A tryptophan at the end of a helix, close to the C terminus, is the landmark of this site on the ECF-subfamily sigma-24 subunit of RNA polymerase from Chlorobium. The binder was a helical miniprotein of 71 residues. All structures and binding effects here were predicted, not measured, and may be mistaken.

Target: MTAKKREPMDLLDEIYSLGFWMTGSLKKTNELVYRTYQKLDSSASEIRVIKTFRDVYYDLFSLDDVTCREKASCFPDENLLVLLRQQETDRKMSVLFSEICGLKHRAISMIIGKPLDTVRLMLSSGRKSIADGLLVILTWIEPSLII

Starting binder: SNPFDLLKDKKALEAFAEMAERAEEIEPDPSSPRYLEVGFKVAADVSRRRGLDASEVRRRLQEFIDYLRSQ

The predicted pose of the binder on its target:
């Protein structure tokens, strides 16, 4: 593997970028990056670093669903709500793992725990979702009025 | 000139993160009629303070969006 000589700290810029695109917050990104690297030693592979990032993300931000939990009547099955949010999160992560970290489908499949065919579908739909989000930032920066 | 360079540009990423964070603190609901106005005001303030070249950043974002949509 051409990347197996990279040490965990060589991925720092990529992990920082992952944190930003997943959270939209410098504060959350700094926490996520810090905790990710606390769990790694210098022998960790690239795949282990990125999987650790995903594990830490879920540990830190699973509670971001508190508003939905308080409105449990909107989701009569809490397990279904959790499953749907995990699918959306993993879809976005799969695209970022591919585009930022350069991971191939097989590596993404190993990290997320989904079959290759599922990863292929997640990448297609996830790219559309990310592009739609970037359009919002683009409209904020557009100096001409959107009339 | 490489669209993926934007994903690794820390100066741009820090600006976008501040924009998103501040805009969400003021107006977290994207369906709000004030959502776009808040976004404009926050983006203008962050861009001015961080010295962003708005036309260059817009060009890079548009190129990246076009790339993602072509996949």
């Amino acid at each position: 593997m051409t990347a197996k000589k990279r040490e965990p700290m060589d991925l720092l810029d990529e992990i920082y970028s992952l944190g930003f695109w997943m959270t939209g917050s410098l504060k959350k990104t700094n926490e996520l990056v810090y905790r990710t690297y606390q769990k790694l030693d210098s022998s960790a592979s690239e795949i282990r670093v990125i999987k650790t990032f995903r594990d830490v993300y879920y540990d830190l931000f699973s509670l971001d669903d508190v508003t939905c939990r308080e409105k449990a009547s909107c989701f009569p099955d809490e397990n279904l709500l959790v499953l749907l949010r995990q699918q959306e999160t993993d879809r976005k992560m799969s695209v970022l793992f591919s585009e930022i970290c350069g991971l191939k489908h097989r590596a993404i499949s190993m990290i997320i725990g989904k079959p290759l065919d599922t990863v292929r579908l997640m990448l297609s739909s996830g790219r559309k979702s990310i592009a739609d989000g970037l359009l919002v930032i683009l409209t904020w920066i557009e100096p001409s009025l959107i009339i | 000139s490489n669209p993926f360079d934007l994903l690794k540009d820390k100066k741009a990423l820090e600006a976008f993160a501040e924009m998103a964070e501040r805009a969400e603190e003021i107006e977290p609901d994207p369906s709000s009629p004030r959502y776009l106005e808040v976004g404009f005001k926050v983006a203008a303030d962050v861009s001015r303070r961080r010295g962003l070249d708005a036309s260059e950043v817009r060009r890079r974002l548009q190129e990246f969006i076009d790339y993602l949509r072509s996949q």

Each round mutated the incumbent, the best design so far, and was judged against it.

## Round 1: L7F+G39V

L7F+G39V underperformed the starting design in silico. The mutations enlarged residues in binder helices 1 and 3, but neither design could be placed reliably on the target, so contacts offered no explanation.

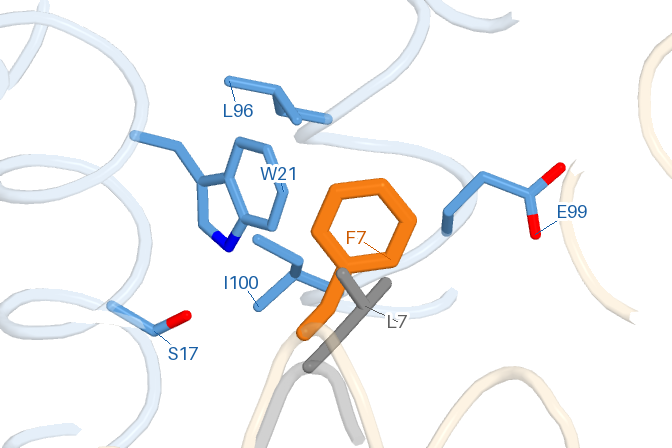
L7F near target S17, W21, L96, E99 and I100, with the old side chain gray, the new one orange and target residues blue. Here and below, any dashes link polar atoms that lie close in one sampled model; the text goes by what most predictions agree on, which may be fewer bonds.

## Round 2: M19R

M19R also underperformed in silico. It put a positive charge in place of a hydrophobic side chain in helix 2. The binding mode remained uncertain, and so did the cause.

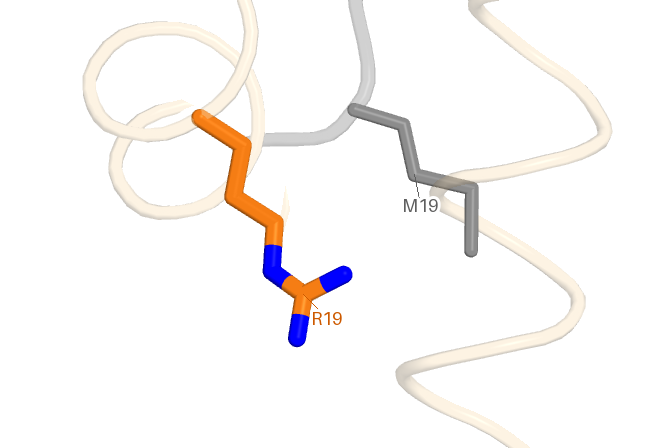
M19R, with the old binder overlaid on the new pose and no target residue near enough to show.

## Round 3: A54Y+L61V

With A54Y+L61V, the design underperformed the incumbent in silico. Helix 4 gained an aromatic ring and traded a leucine for a shorter, branched residue, again without a trustworthy complex to interpret.

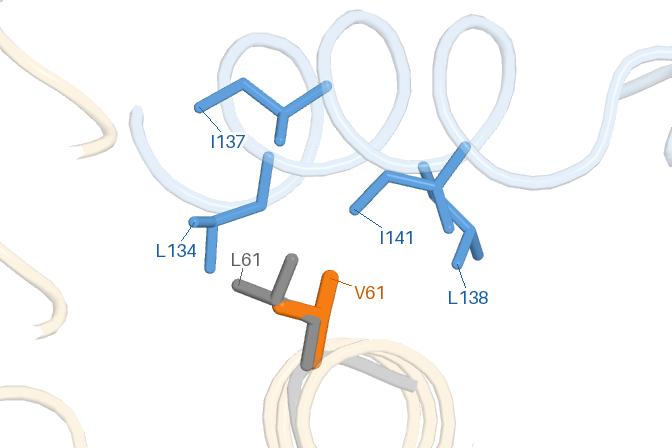
L61V beside target L134, I137, L138 and I141.

## Round 4: F40K

F40K outperformed the start in silico by a wide margin and became the incumbent. A well-defined complex appeared, in which the lysine on helix 3 lay against target W140 and E142 and formed a salt bridge with the latter. A flexible side chain with a polar tip probably suited this spot, between an aromatic ring and an acid, better than phenylalanine.

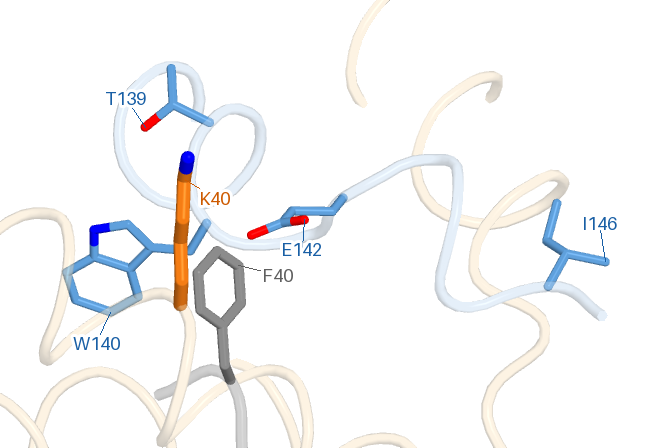
F40K with target T139, W140, E142 and I146.

## Round 5: K10P+L13I

K10P+L13I roughly matched the incumbent in silico and was not kept. In helix 2, proline gave up the lysine's contact with target Y16, while isoleucine held target F20 but lost W21. Those lost contacts seemed dispensable here.

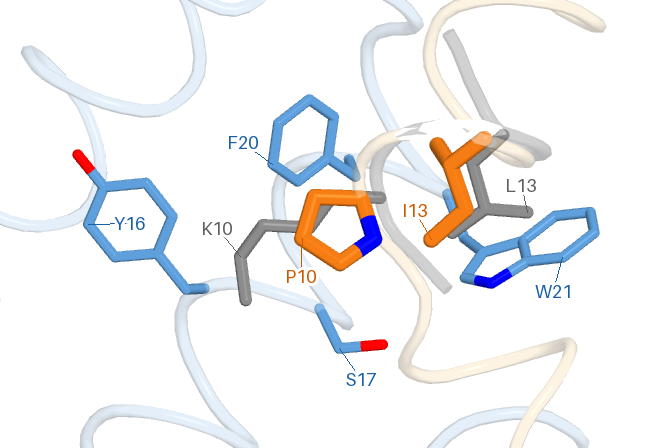
K10P+L13I facing target Y16, S17, F20 and W21.

## Round 6: L13I+F64L

L13I+F64L outperformed the incumbent in silico, and both mutations were carried forward. Binder I13 added target S17 to the leucine's contacts with F20 and W21, while L64 in helix 4 still met target L134. Elsewhere, binder E14 reached target L26, binder F16 reached W21, and binder F4 replaced L7 and Y67 against target E99. The interface may have settled into a better fit, but neither mutation was tested alone.

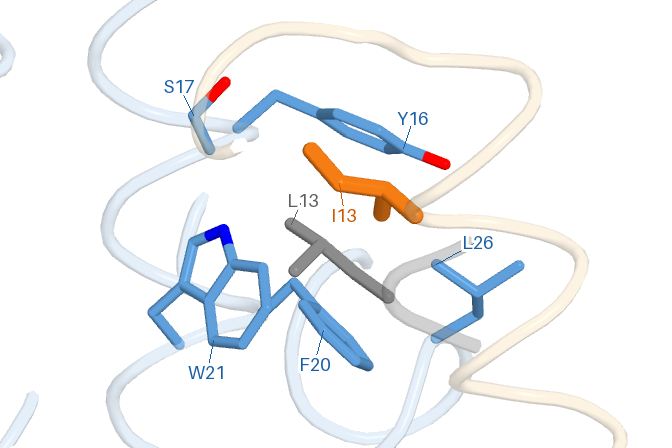
L13I among target Y16, S17, F20, W21 and L26.

## Round 7: Y35I+R58M

Y35I+R58M made little difference in silico, so the incumbent stayed. Isoleucine only grazed target W140, where tyrosine had rested. Methionine preserved the arginine's packing but not its hydrogen bonds to the backbone of target L138 and I141. Binder K40 exchanged its salt bridge for hydrogen bonds to the backbone of target T139 and E142, perhaps compensating.

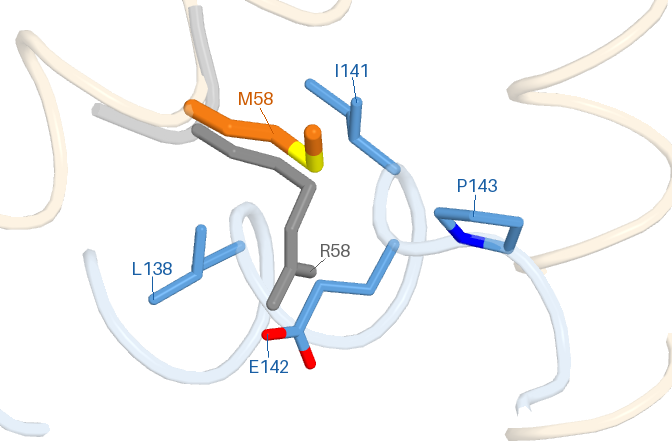
R58M against target L138, I141, E142 and P143.

## Round 8: L7F+K40F

L7F+K40F badly underperformed in silico. Binder F7 reached further than leucine, adding target L96, E99 and I130, but F40 left W140 and E142 for target P143. Binder R58 also lost its hydrogen bond to target L138. Since K40F reversed round 4, it was the likelier cause.

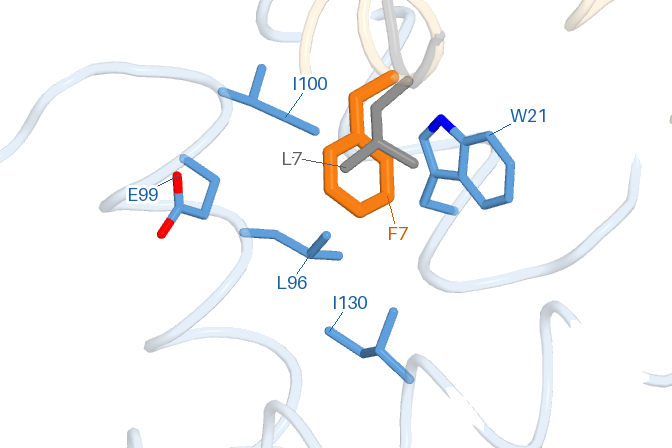
L7F surrounded by target W21, L96, E99, I100 and I130.

## Round 9: K8Q

K8Q came out about level in silico and was set aside. Lysine and glutamine both leaned on target I100 from helix 1, suggesting that this contact needed no charge.

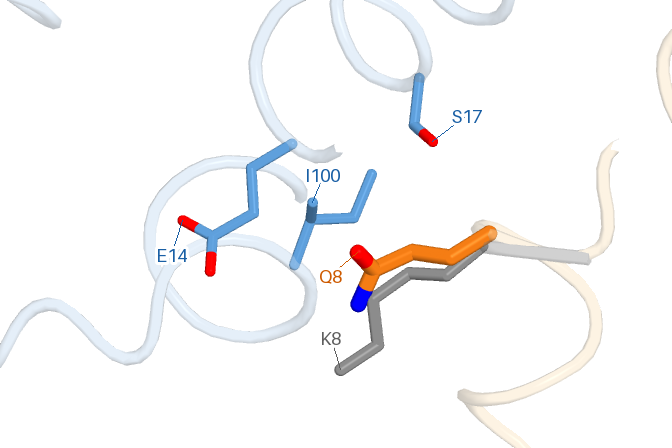
K8Q near target E14, S17 and I100.

## Round 10: K40T+R58Y

K40T+R58Y performed much like the incumbent in silico and did not replace it. Threonine touched target W140 and P143 without a salt bridge. Tyrosine lay against target L138, E142 and L145 without the arginine's hydrogen bonds. Position 40 may therefore have needed polarity more than charge, although the paired mutation could have masked a cost.

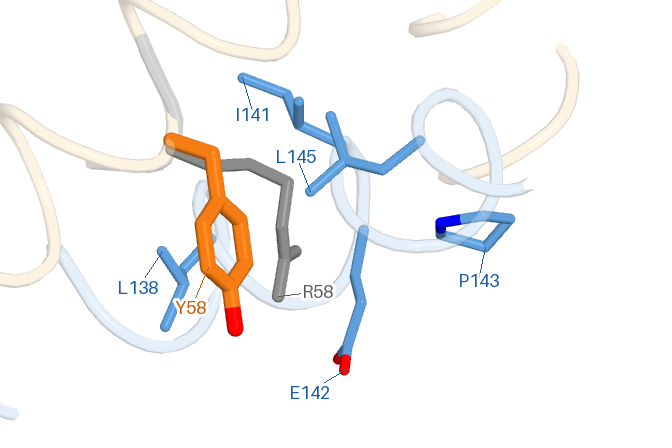
R58Y with target L138, I141, E142, P143 and L145.

## Round 11: M19R+L64F

M19R+L64F underperformed severely in silico. Binder M19 had nestled against target W140 and I141, and binder L64 against L134, but the variant had no reliable placement. A charge on that hydrophobic patch was plausibly unwelcome, consistent with round 2, though restoring the larger F64 may also have hurt.

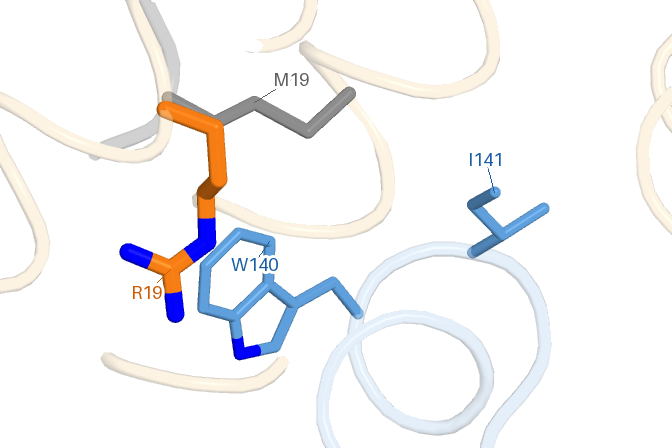
M19R next to target W140 and I141.

## Round 12: L64Y+R69E

The L64Y+R69E variant underperformed in silico. Tyrosine kept target L134 and added a hydrogen bond to target E99. Glutamate, however, lost the arginine's salt bridge to target D132 and scarcely reached A131. Binder F4 and I65 also slipped off target E99 and L138, respectively. Repulsion between acids or crowding by the ring could have been responsible.

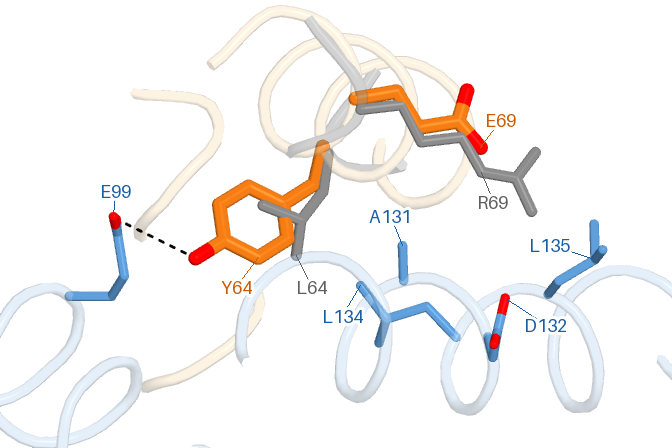
L64Y+R69E alongside target E99, A131, D132, L134 and L135.

## Round 13: L6M

L6M was essentially neutral in silico and was dropped. This helix 1 leucine had only brushed target W21, and methionine made no consistent contact, so little seemed at stake.

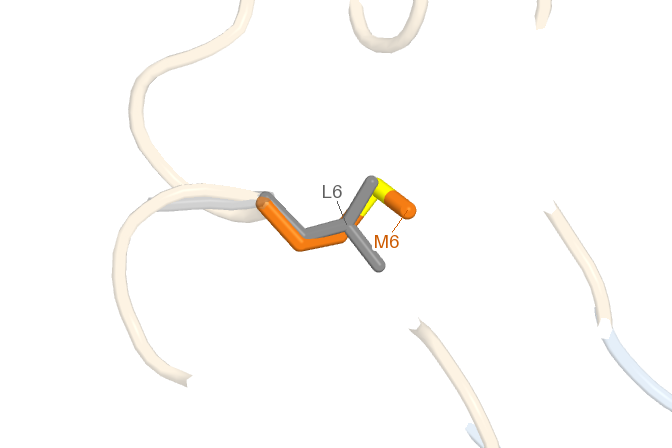
L6M, with no target residue close enough to appear.

## Round 14: F16L

F16L underperformed the incumbent in silico. From helix 2, phenylalanine had spanned target F20, W21 and I137, whereas leucine merely skimmed I137 and I141. Binder L61 lost target I137 too. The broad ring was probably needed to reach both target aromatics.

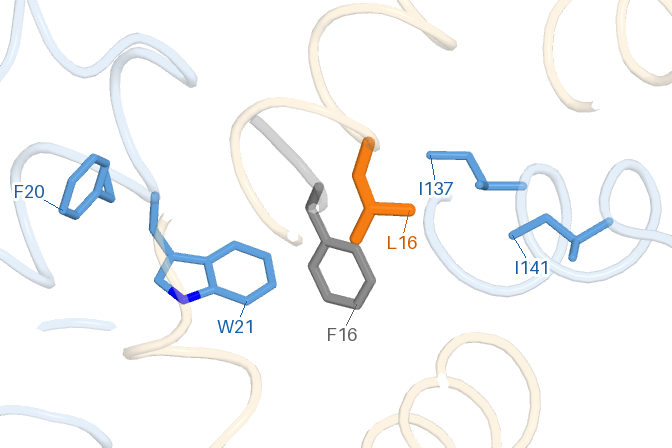
F16L amid target F20, W21, I137 and I141.

## Round 15: F4A

F4A outperformed the incumbent in silico and took its place. Alanine in helix 1 still touched target E99, and binder Y67 recovered the packing and hydrogen bond with E99 that it had lost in round 6. Removing a nonpolar ring apparently made room for a partner better suited to the carboxylate.

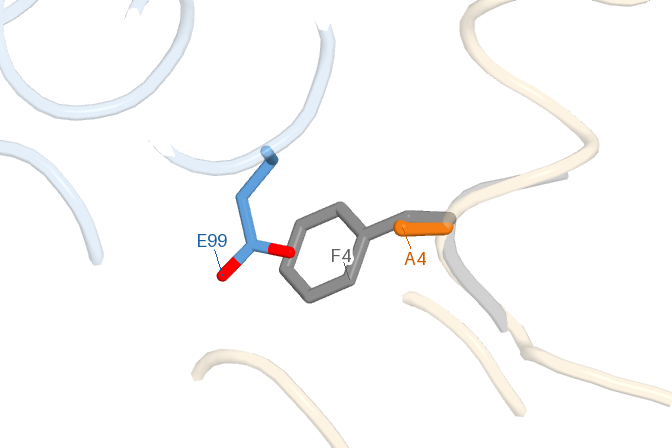
F4A beside target E99.

## Round 16: R58Y

On its own, R58Y roughly tied in silico and was not adopted. Tyrosine covered target L138, I141, E142 and P143 but lacked the arginine's hydrogen bonds, and binder K40 lost its salt bridge. As in rounds 7 and 10, these polar links seemed replaceable.

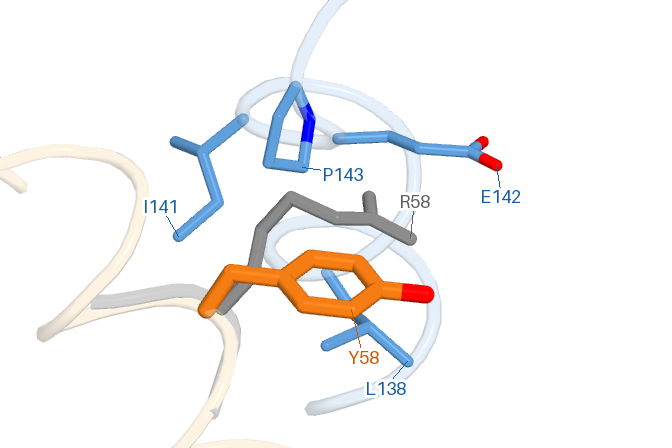
R58Y facing target L138, I141, E142 and P143.

## Round 17: I13E+R69V

I13E+R69V was on a par in silico, leaving the incumbent in place. Glutamate retained the isoleucine's packing and hydrogen-bonded to target S17, while binder K10 bonded to the backbone of target D13. Valine forfeited the salt bridge to target D132, and binder L68 lost target A131. Gains and losses may have cancelled.

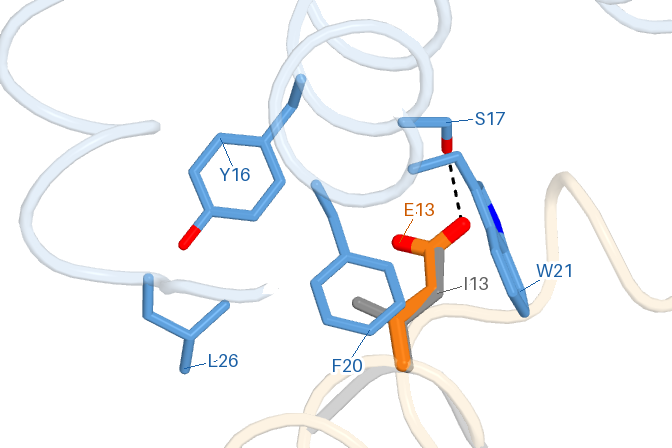
I13E with target Y16, S17, F20, W21 and L26.

## Round 18: L7F

L7F alone brought no clear change in silico and was not retained. Phenylalanine kept the leucine's contacts with target W21 and I100 and added L96, E99 and I130, while binder K10 formed a salt bridge with target D13. More contacts did not mean better predicted binding. The result also supported K40F as the main liability in round 8.

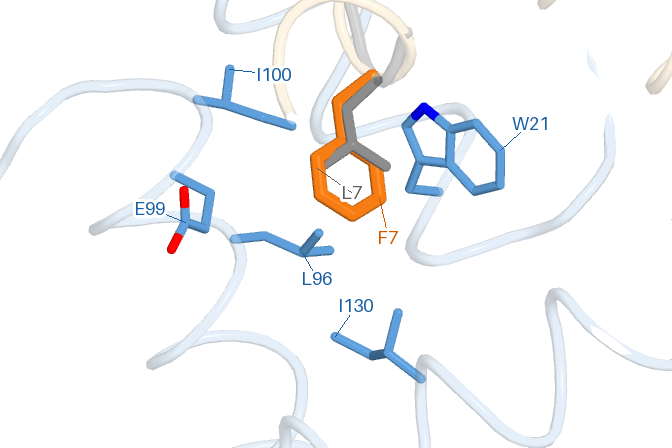
L7F against target W21, L96, E99, I100 and I130.

## What the target wants

The best design carried F4A+L13I+F40K+F64L. It far outperformed the start in silico and had a confidently modelled interface.

Final binder: SNPADLLKDKKAIEAFAEMAERAEEIEPDPSSPRYLEVGKKVAADVSRRRGLDASEVRRRLQELIDYLRSQ

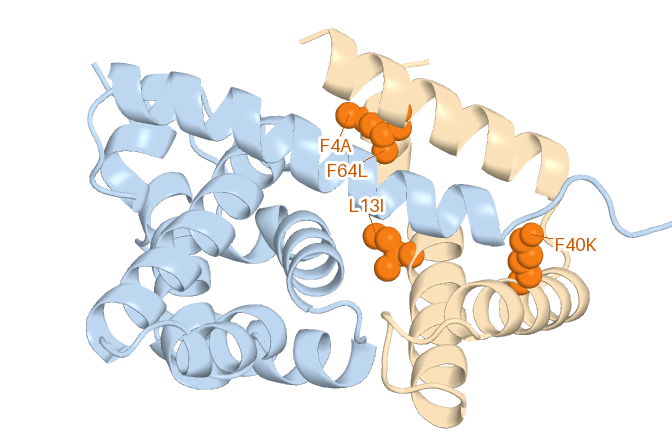
The final complex, with the target pale blue, the binder pale orange and side chains that differ from the start as orange spheres.

The predictions favor a broad hydrophobic face with polar edges. Around target F20 and W21, they prefer an aromatic ring at binder position 16, flanked by the more tolerant positions 7 and 13. Target W140 and I141 are covered by nonpolar binder M19 and A43, while binder L61, L64, I65 and L68 follow the target helix from R127 to L138.

At the edges, they favor lysine, or possibly another polar residue, at binder position 40 beside target W140 and E142. A small residue at position 4 appears to leave target E99 open to binder Y67. Position 58 accepts several large side chains, and positions 6 and 8 tolerate conservative changes.

The clearest things to avoid in the binder are phenylalanine at 40 or 4 and leucine at 16, along with arginine at 19. Aromatics at 64 and an acid at 69, opposite target D132, also look unfavorable, though that evidence comes only from paired mutations.